The starting design is a nanobody (VHH) against prefoldin subunit 4 from a flowering plant (Magnoliopsida). Its CDR3 lies along an acidic target helix, while CDR2 reaches from that helix to a neighbouring strand, with support from the framework. All structures and binding outcomes here are computed, with no experimental measurement behind them.

Target sequence: MQQGGGSESEVTWEDQQNINKFSRLNNRFHELEDEIRTAKETNDNLEDASNELILSDDDVIRFQIGEVFAHIPKEEVEGRLEQMKEENVEHLKKLEEEKDSIVAQMAELKKILYGKFKDSINLEDD

Starting nanobody: QVQLVESGGGLVQAGGSLRLSCAASGRTDSIRAMGWFRQAPGKEREFVAAIYLLLGITYYADSVKGRFTISRDNAKNTVYLQMNSLKPEDTAVYYCAAREYRGTGVGSRSEYDYWGQGTQVTVSS

Co-folded model of the target and the binder:
Amino acid sequence: MQQGGGSESEVTWEDQQNINKFSRLNNRFHELEDEIRTAKETNDNLEDASNELILSDDDVIRFQIGEVFAHIPKEEVEGRLEQMKEENVEHLKKLEEEKDSIVAQMAELKKILYGKFKDSINLEDD
Amino acid sequence: QVQLVESGGGLVQAGGSLRLSCAASGRTDSIRAMGWFRQAPGKEREFVAAIYLLLGITYYADSVKGRFTISRDNAKNTVYLQMNSLKPEDTAVYYCAAREYRGTGVGSRSEYDYWGQGTQVTVSS
Repeated sequence: MQQGGGSESEVTWEDQQNINKFSRLNNRFHELEDEIRTAKETNDNLEDASNELILSDDDVIRFQIGEVFAHIPKEEVEGRLEQMKEENVEHLKKLEEEKDSIVAQMAELKKILYGKFKDSINLEDD
Repeated sequence: QVQLVESGGGLVQAGGSLRLSCAASGRTDSIRAMGWFRQAPGKEREFVAAIYLLLGITYYADSVKGRFTISRDNAKNTVYLQMNSLKPEDTAVYYCAAREYRGTGVGSRSEYDYWGQGTQVTVSS
């Protein structure tokens, strides 16, 4: 077969590196989706706990930590929850930034690989 | 779907102790809080205690504070209710409940998505 769109092109070493990089980015993207979901759930749990403390009349809150219980003043619990929320928001921000970077890199690789291989390659998750 | 199975109920003399267990199975990764409710004959189901599973923060009804302790073992997907200094008025069917969605009001039964079959606790005078 001489020429014609859709003929299989030789896969160069550079093409292999781009395909491998896309695969690694795609795997990391899915890991990030899971990590982001977990971080959002943690944020929801922290918000729920903080709001429940507002409703509580108790001055001391009982925590289970491993096999033991701690009795911690309500104000100290509120402070600890606020610190955890701040740390989790910062963590989520970093995950979202990495996700945005990965999406941009994958989009660039799609342009390159679809441009060369057209219908011979499928880089979509569907 | 989550299934909850209580155990540990029984007959005990006033002043005695019992420990209830509730094992969760199924899709337990989305459960955010678990709790215990109880229902005496002719009365509405009432809140006893709850625990937020991630943070270990516990809440208690006033009638049981200082006497009951809720705890969890996340590795076993199990919560416990240690009941000390039992009184005849603690006699009831005790239900384990689990909450999947976010919100407040861990003492409100309408906030719980899953319920166990109940275990009878009878405290004789």

Numbering runs sequentially along each chain rather than following an antibody scheme. Each step mutates the template, the best nanobody so far.

Step 1 makes L54F in CDR2, where the leucine rests against target T42 and N45. The modelled interaction gets stronger, and F54 enters the template. The ring keeps both contacts and adds target L46, probably covering more of the helix's nonpolar surface. Binder R32 gains a hydrogen bond to target N45, while binder R72 loses hydrogen bonds to target Q64.

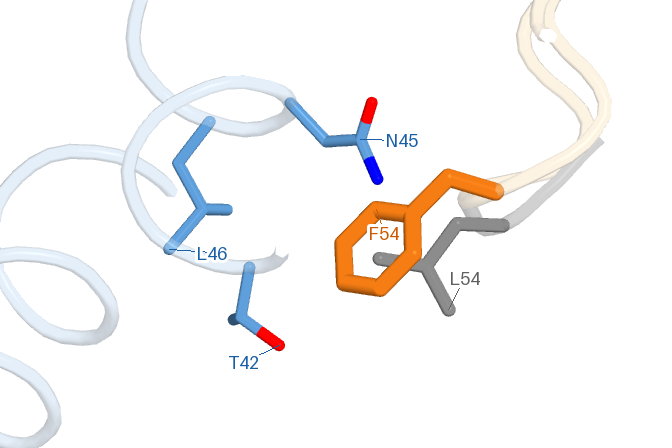
L54F beside target T42, N45 and L46, with the old side chain gray, the new one orange and target residues blue. Each close-up shows one of several predicted models, with close polar atoms joined by dashes; the text follows the consensus of the predictions, so the two can differ.

Step 2 introduces G56E at a glycine that shares a backbone hydrogen bond with target Q64. The modelled interaction becomes much weaker. No reliable pose emerges, so the cause is uncertain, but added negative charge may be unwelcome on this acidic target.

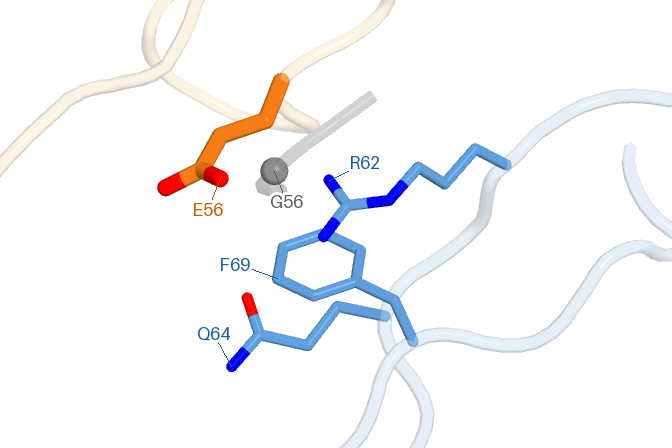
G56E with target R62, Q64 and F69.

Step 3 is Y59R+V106E. Both original residues touch target E52, and the valine also hydrogen-bonds to it through its backbone. The pair weakens the predicted interaction. R59 forms a salt bridge with target E52, but E106 has no stable contact, the pose shifts, and binder R102 loses target D44. Repulsion between E106 and target E52 may contribute.

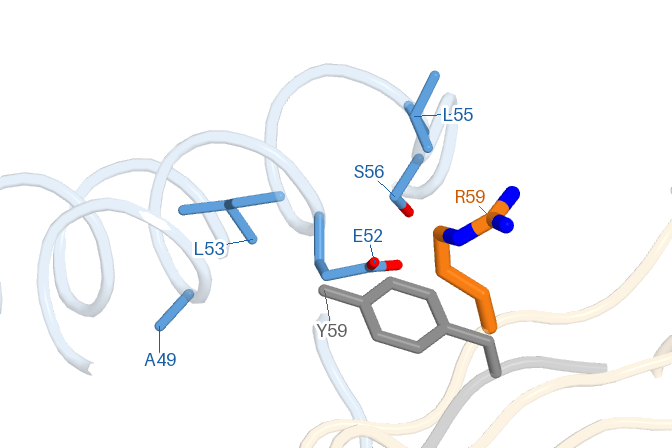
Y59R among target A49, E52, L53, L55 and S56.

Step 4 changes that same valine at target E52 alone, as V106N. The computed interaction is weaker. N106 makes no lasting contact, and binder G105 also loses its backbone bond to target E52. Since even a neutral polar replacement disengages, valine probably helps seat the loop through its packing.

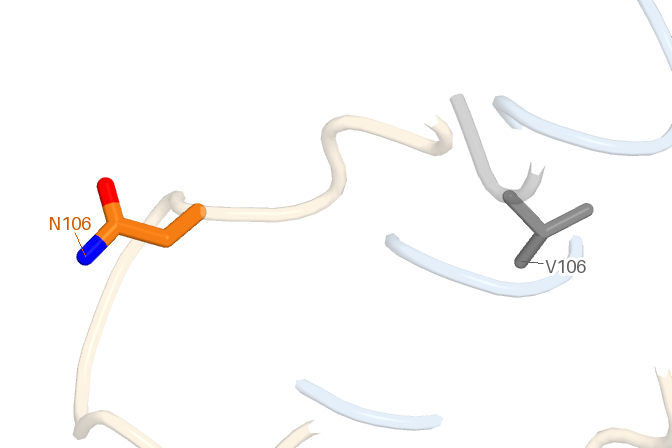
V106N, with the old binder laid onto the new pose and no target residue near enough to draw.

In step 5, T58N+R102Y replaces a threonine bonded to the backbone of target R62 and an arginine salt-bridged to target D44 and D48. A much weaker modelled interaction follows, and the binder cannot be placed with confidence. Loss of charge pairing is a plausible cause, though the mutations are not separated.

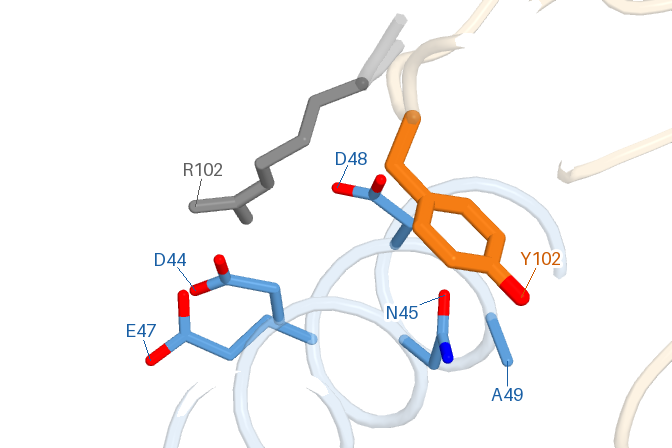
R102Y, laid onto the earlier pose, near target D44, E47 and D48.

Step 6 applies I57D+R102V+T104R. The isoleucine contacts target F63, the arginine target D44 and D48, and the threonine target N51 and E52. The predicted interaction weakens sharply, leaving no dependable pose. Likely liabilities are a carboxylate beside an aromatic ring and, again, removal of the arginine's salt bridges.

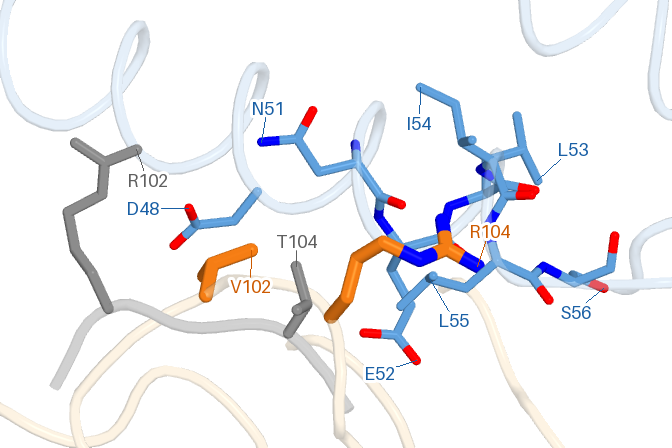
R102V+T104R, laid onto the earlier pose, near target D48, N51, E52 and L55.

Step 7, I51H+G103S, alters an isoleucine that grazes target Q64 and a glycine whose backbone bonds to target D48. The modelled interaction gets weaker. H51 hydrogen-bonds to target Q64, but S103 disengages and binder R102 loses its salt bridges. Glycine may permit a loop shape that serine disfavors.

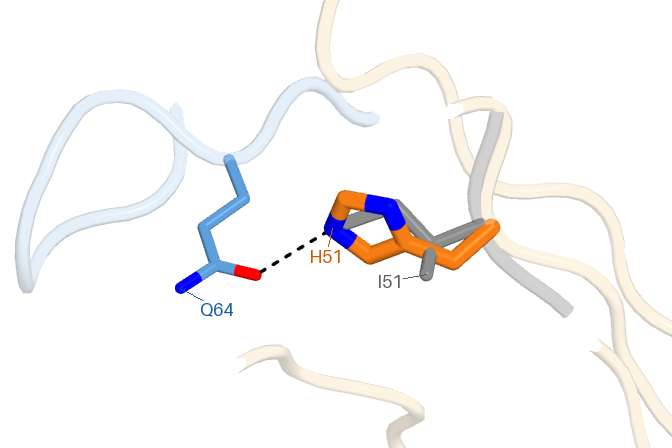
I51H beside target Q64.

Step 8 combines F54I+L55N+G56F. The phenylalanine covers target T42, N45 and L46, the leucine lightly meets a patch including target L46, F63, L81 and M84, and the glycine bonds to target Q64. The computed interaction is far weaker. With no trustworthy pose to inspect, one possibility is that a polar asparagine suits this largely hydrophobic patch poorly.

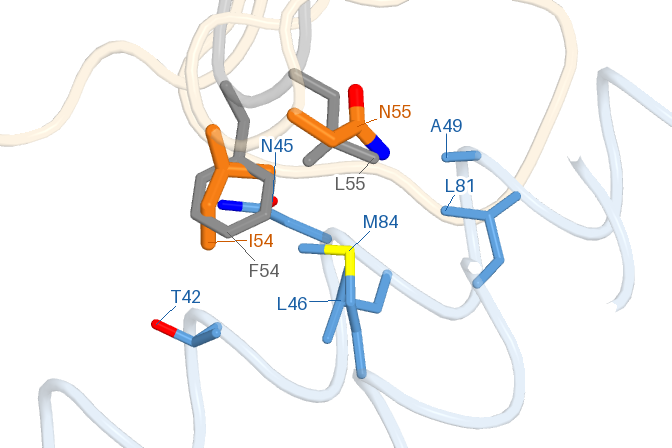
F54I+L55N with target T42, N45, L46, A49, L81 and M84.

Step 9 makes G56N+T104R, at the glycine paired with target Q64 and the threonine against target N51 and E52. Predicted strength stays about the same, and the template is retained. N56 preserves the backbone bond and adds contact with target Q64, whereas R104 only brushes target L55. Gains and losses may cancel.

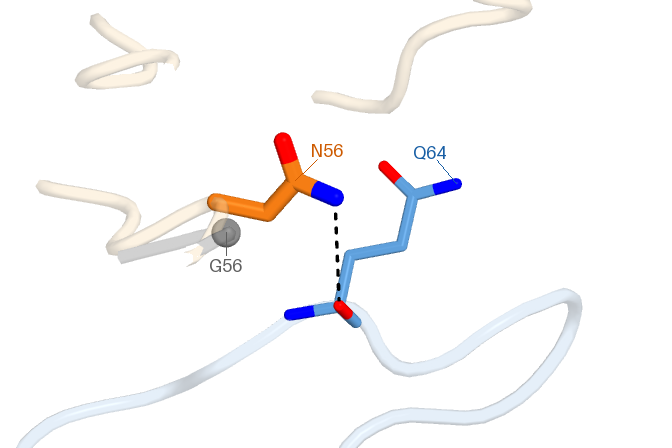
G56N beside target Q64.

In step 10, G105I replaces a glycine whose backbone bonds to target E52. This weakens the modelled interaction. The isoleucine loses that bond and only skims target E52 and L55, suggesting that its branched side chain hinders the backbone's approach.

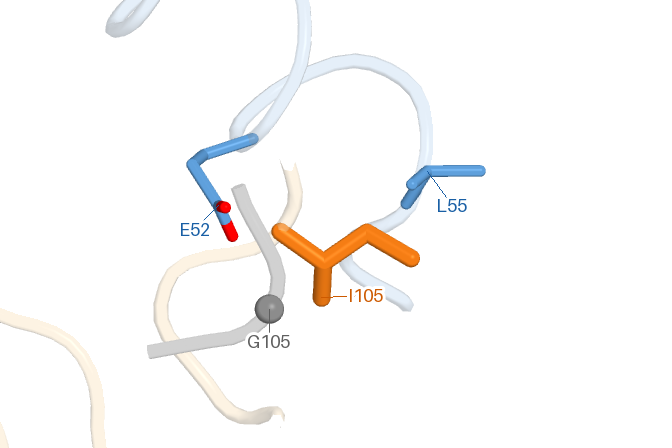
G105I with target E52 and L55.

Step 11 is R32Y+F54Q, where the arginine hydrogen-bonds to target N45 and the phenylalanine lies over target T42, N45 and L46. The predicted interaction comes out weaker. Y32 leans on target N45, but Q54 finds no steady partner and binder R102 loses its salt bridges. Reduced hydrophobic cover may loosen the fit along the helix.

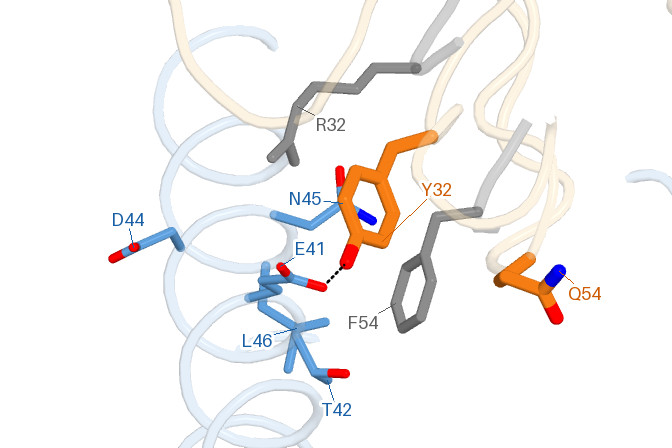
R32Y+F54Q near target T42, D44, N45 and L46.

Step 12 introduces Y59F+G105F at residues that meet target E52 by packing and by a backbone bond, respectively. The modelled interaction weakens. Yet F59 adds contact with target L53, and F105 keeps the bond while reaching target L55. Binder D62 comes near the like-charged target D57, but the contacts do not clearly explain the result.

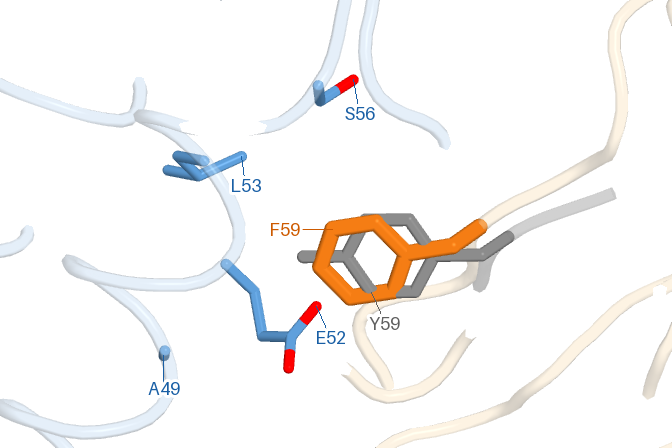
Y59F among target A49, E52, L53 and S56.

Step 13 applies Y52R+T58L+E100D. The tyrosine hydrogen-bonds to target E52, the threonine bonds to the backbone of target R62, and the glutamate has no regular target contact. The modelled interaction gets much stronger, and all three mutations join the template. R52 forms a salt bridge with target E52 and lies against target D48. L58 keeps the backbone pairing while nestling against target R62, F63, Q64 and F69, and D100 stays unengaged. Charge complementarity and fuller packing probably both help, though neither is isolated.

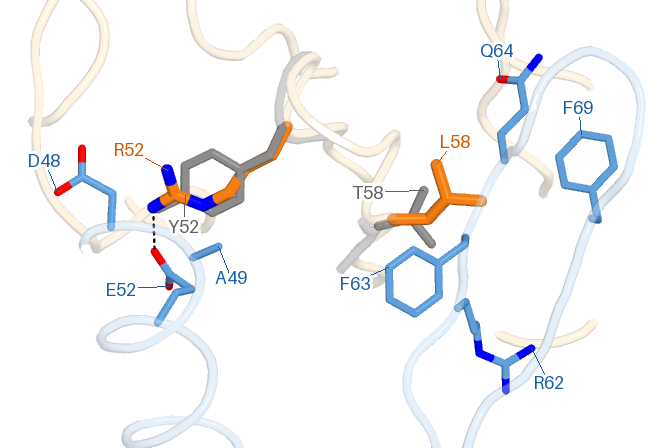
Y52R+T58L with target D48, E52, R62, F63, Q64 and F69.

Step 14, G56R+Y59N, changes the glycine bonded to target Q64 and the tyrosine against target E52. The result is a much weaker computed interaction. R56 retains the backbone bond, but N59 loses contact and binder V106 no longer presses against target E52. The missing ring may have supported CDR3, although the arginine could also contribute.

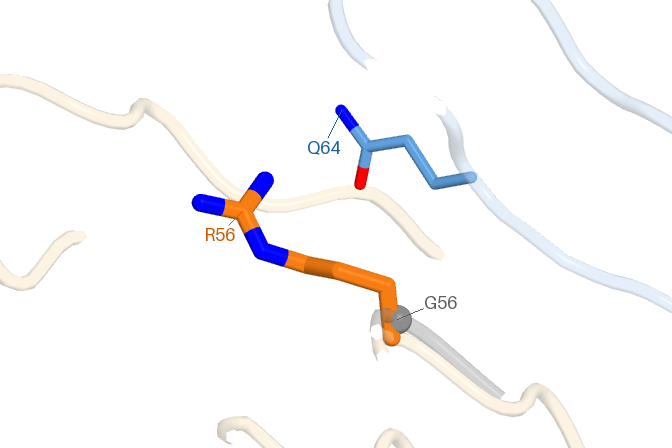
G56R beside target Q64.

Step 15 makes R32K+I51L, at the arginine bonded to target N45 and the isoleucine just touching target Q64. The predicted interaction strengthens, and both mutations are carried forward. K32 has no persistent contact, L51 remains marginal, and binder F54 and T104 each lose some packing. The contacts do not account for the gain.

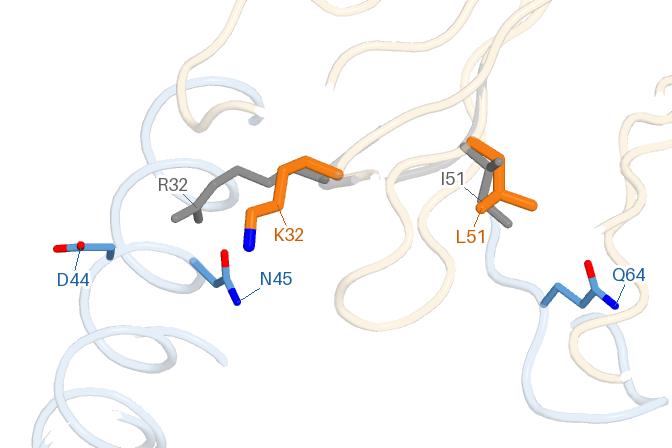
R32K+I51L with target D44, N45 and Q64.

Step 16 places G56M at the backbone pairing with target Q64. The modelled interaction is essentially unchanged, so the template keeps glycine. Methionine preserves the bond and rests on target Q64, suggesting room for a side chain but little benefit from one.

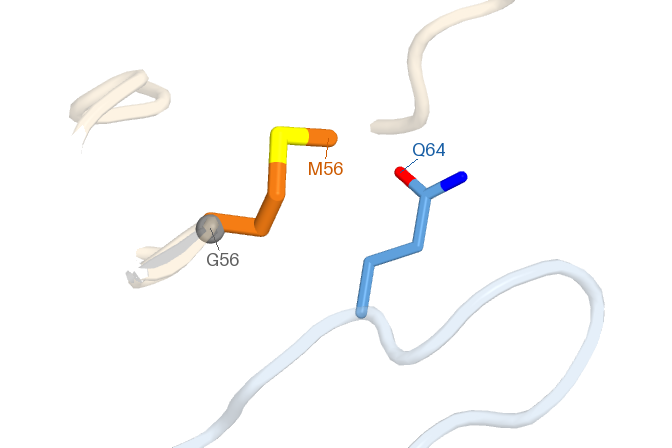
G56M beside target Q64.

The best design is the template from step 15, R32K+I51L+Y52R+L54F+T58L+E100D. It has a confidently predicted interface and a much stronger modelled interaction than the starting nanobody.

Final nanobody: QVQLVESGGGLVQAGGSLRLSCAASGRTDSIKAMGWFRQAPGKEREFVAALRLFLGILYYADSVKGRFTISRDNAKNTVYLQMNSLKPEDTAVYYCAARDYRGTGVGSRSEYDYWGQGTQVTVSS

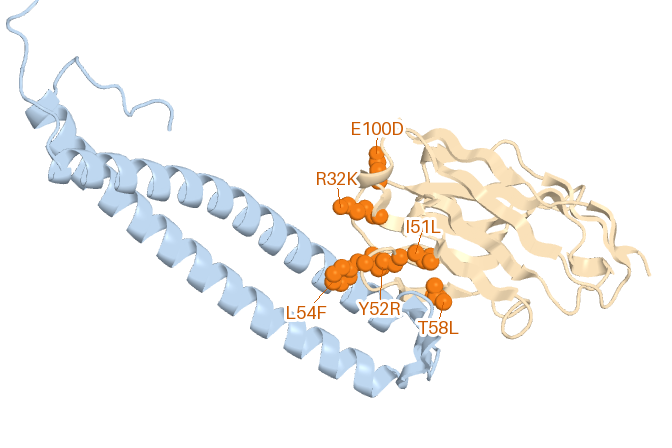
The final complex, with the target pale blue, the binder pale orange and side chains that differ from the start as orange spheres.

Against this target, the predictions favor well-placed positive charge along the acidic helix: binder R102 at target D44 and D48, and binder R52 at target E52. They also favor glycine at binder 103 and 105 and valine at 106, which offer backbone hydrogen bonds to target D48 and E52, with binder Y59 alongside. Elsewhere in CDR2, they favor hydrophobic side chains: binder F54 at target N45 and L46, binder L55 at target M84, and binder I57 and L58 around target F63. Binder positions 56 and 58 pair their backbones with the target strand, and 56 tolerates methionine and apparently asparagine.

The clearest things to avoid, from single mutations, are glutamate at binder 56, isoleucine at 105 and asparagine at 106. Combined mutations also argue, less directly, against replacing binder R102, G103 or Y59, and against polar side chains at binder 54, 55 or 57.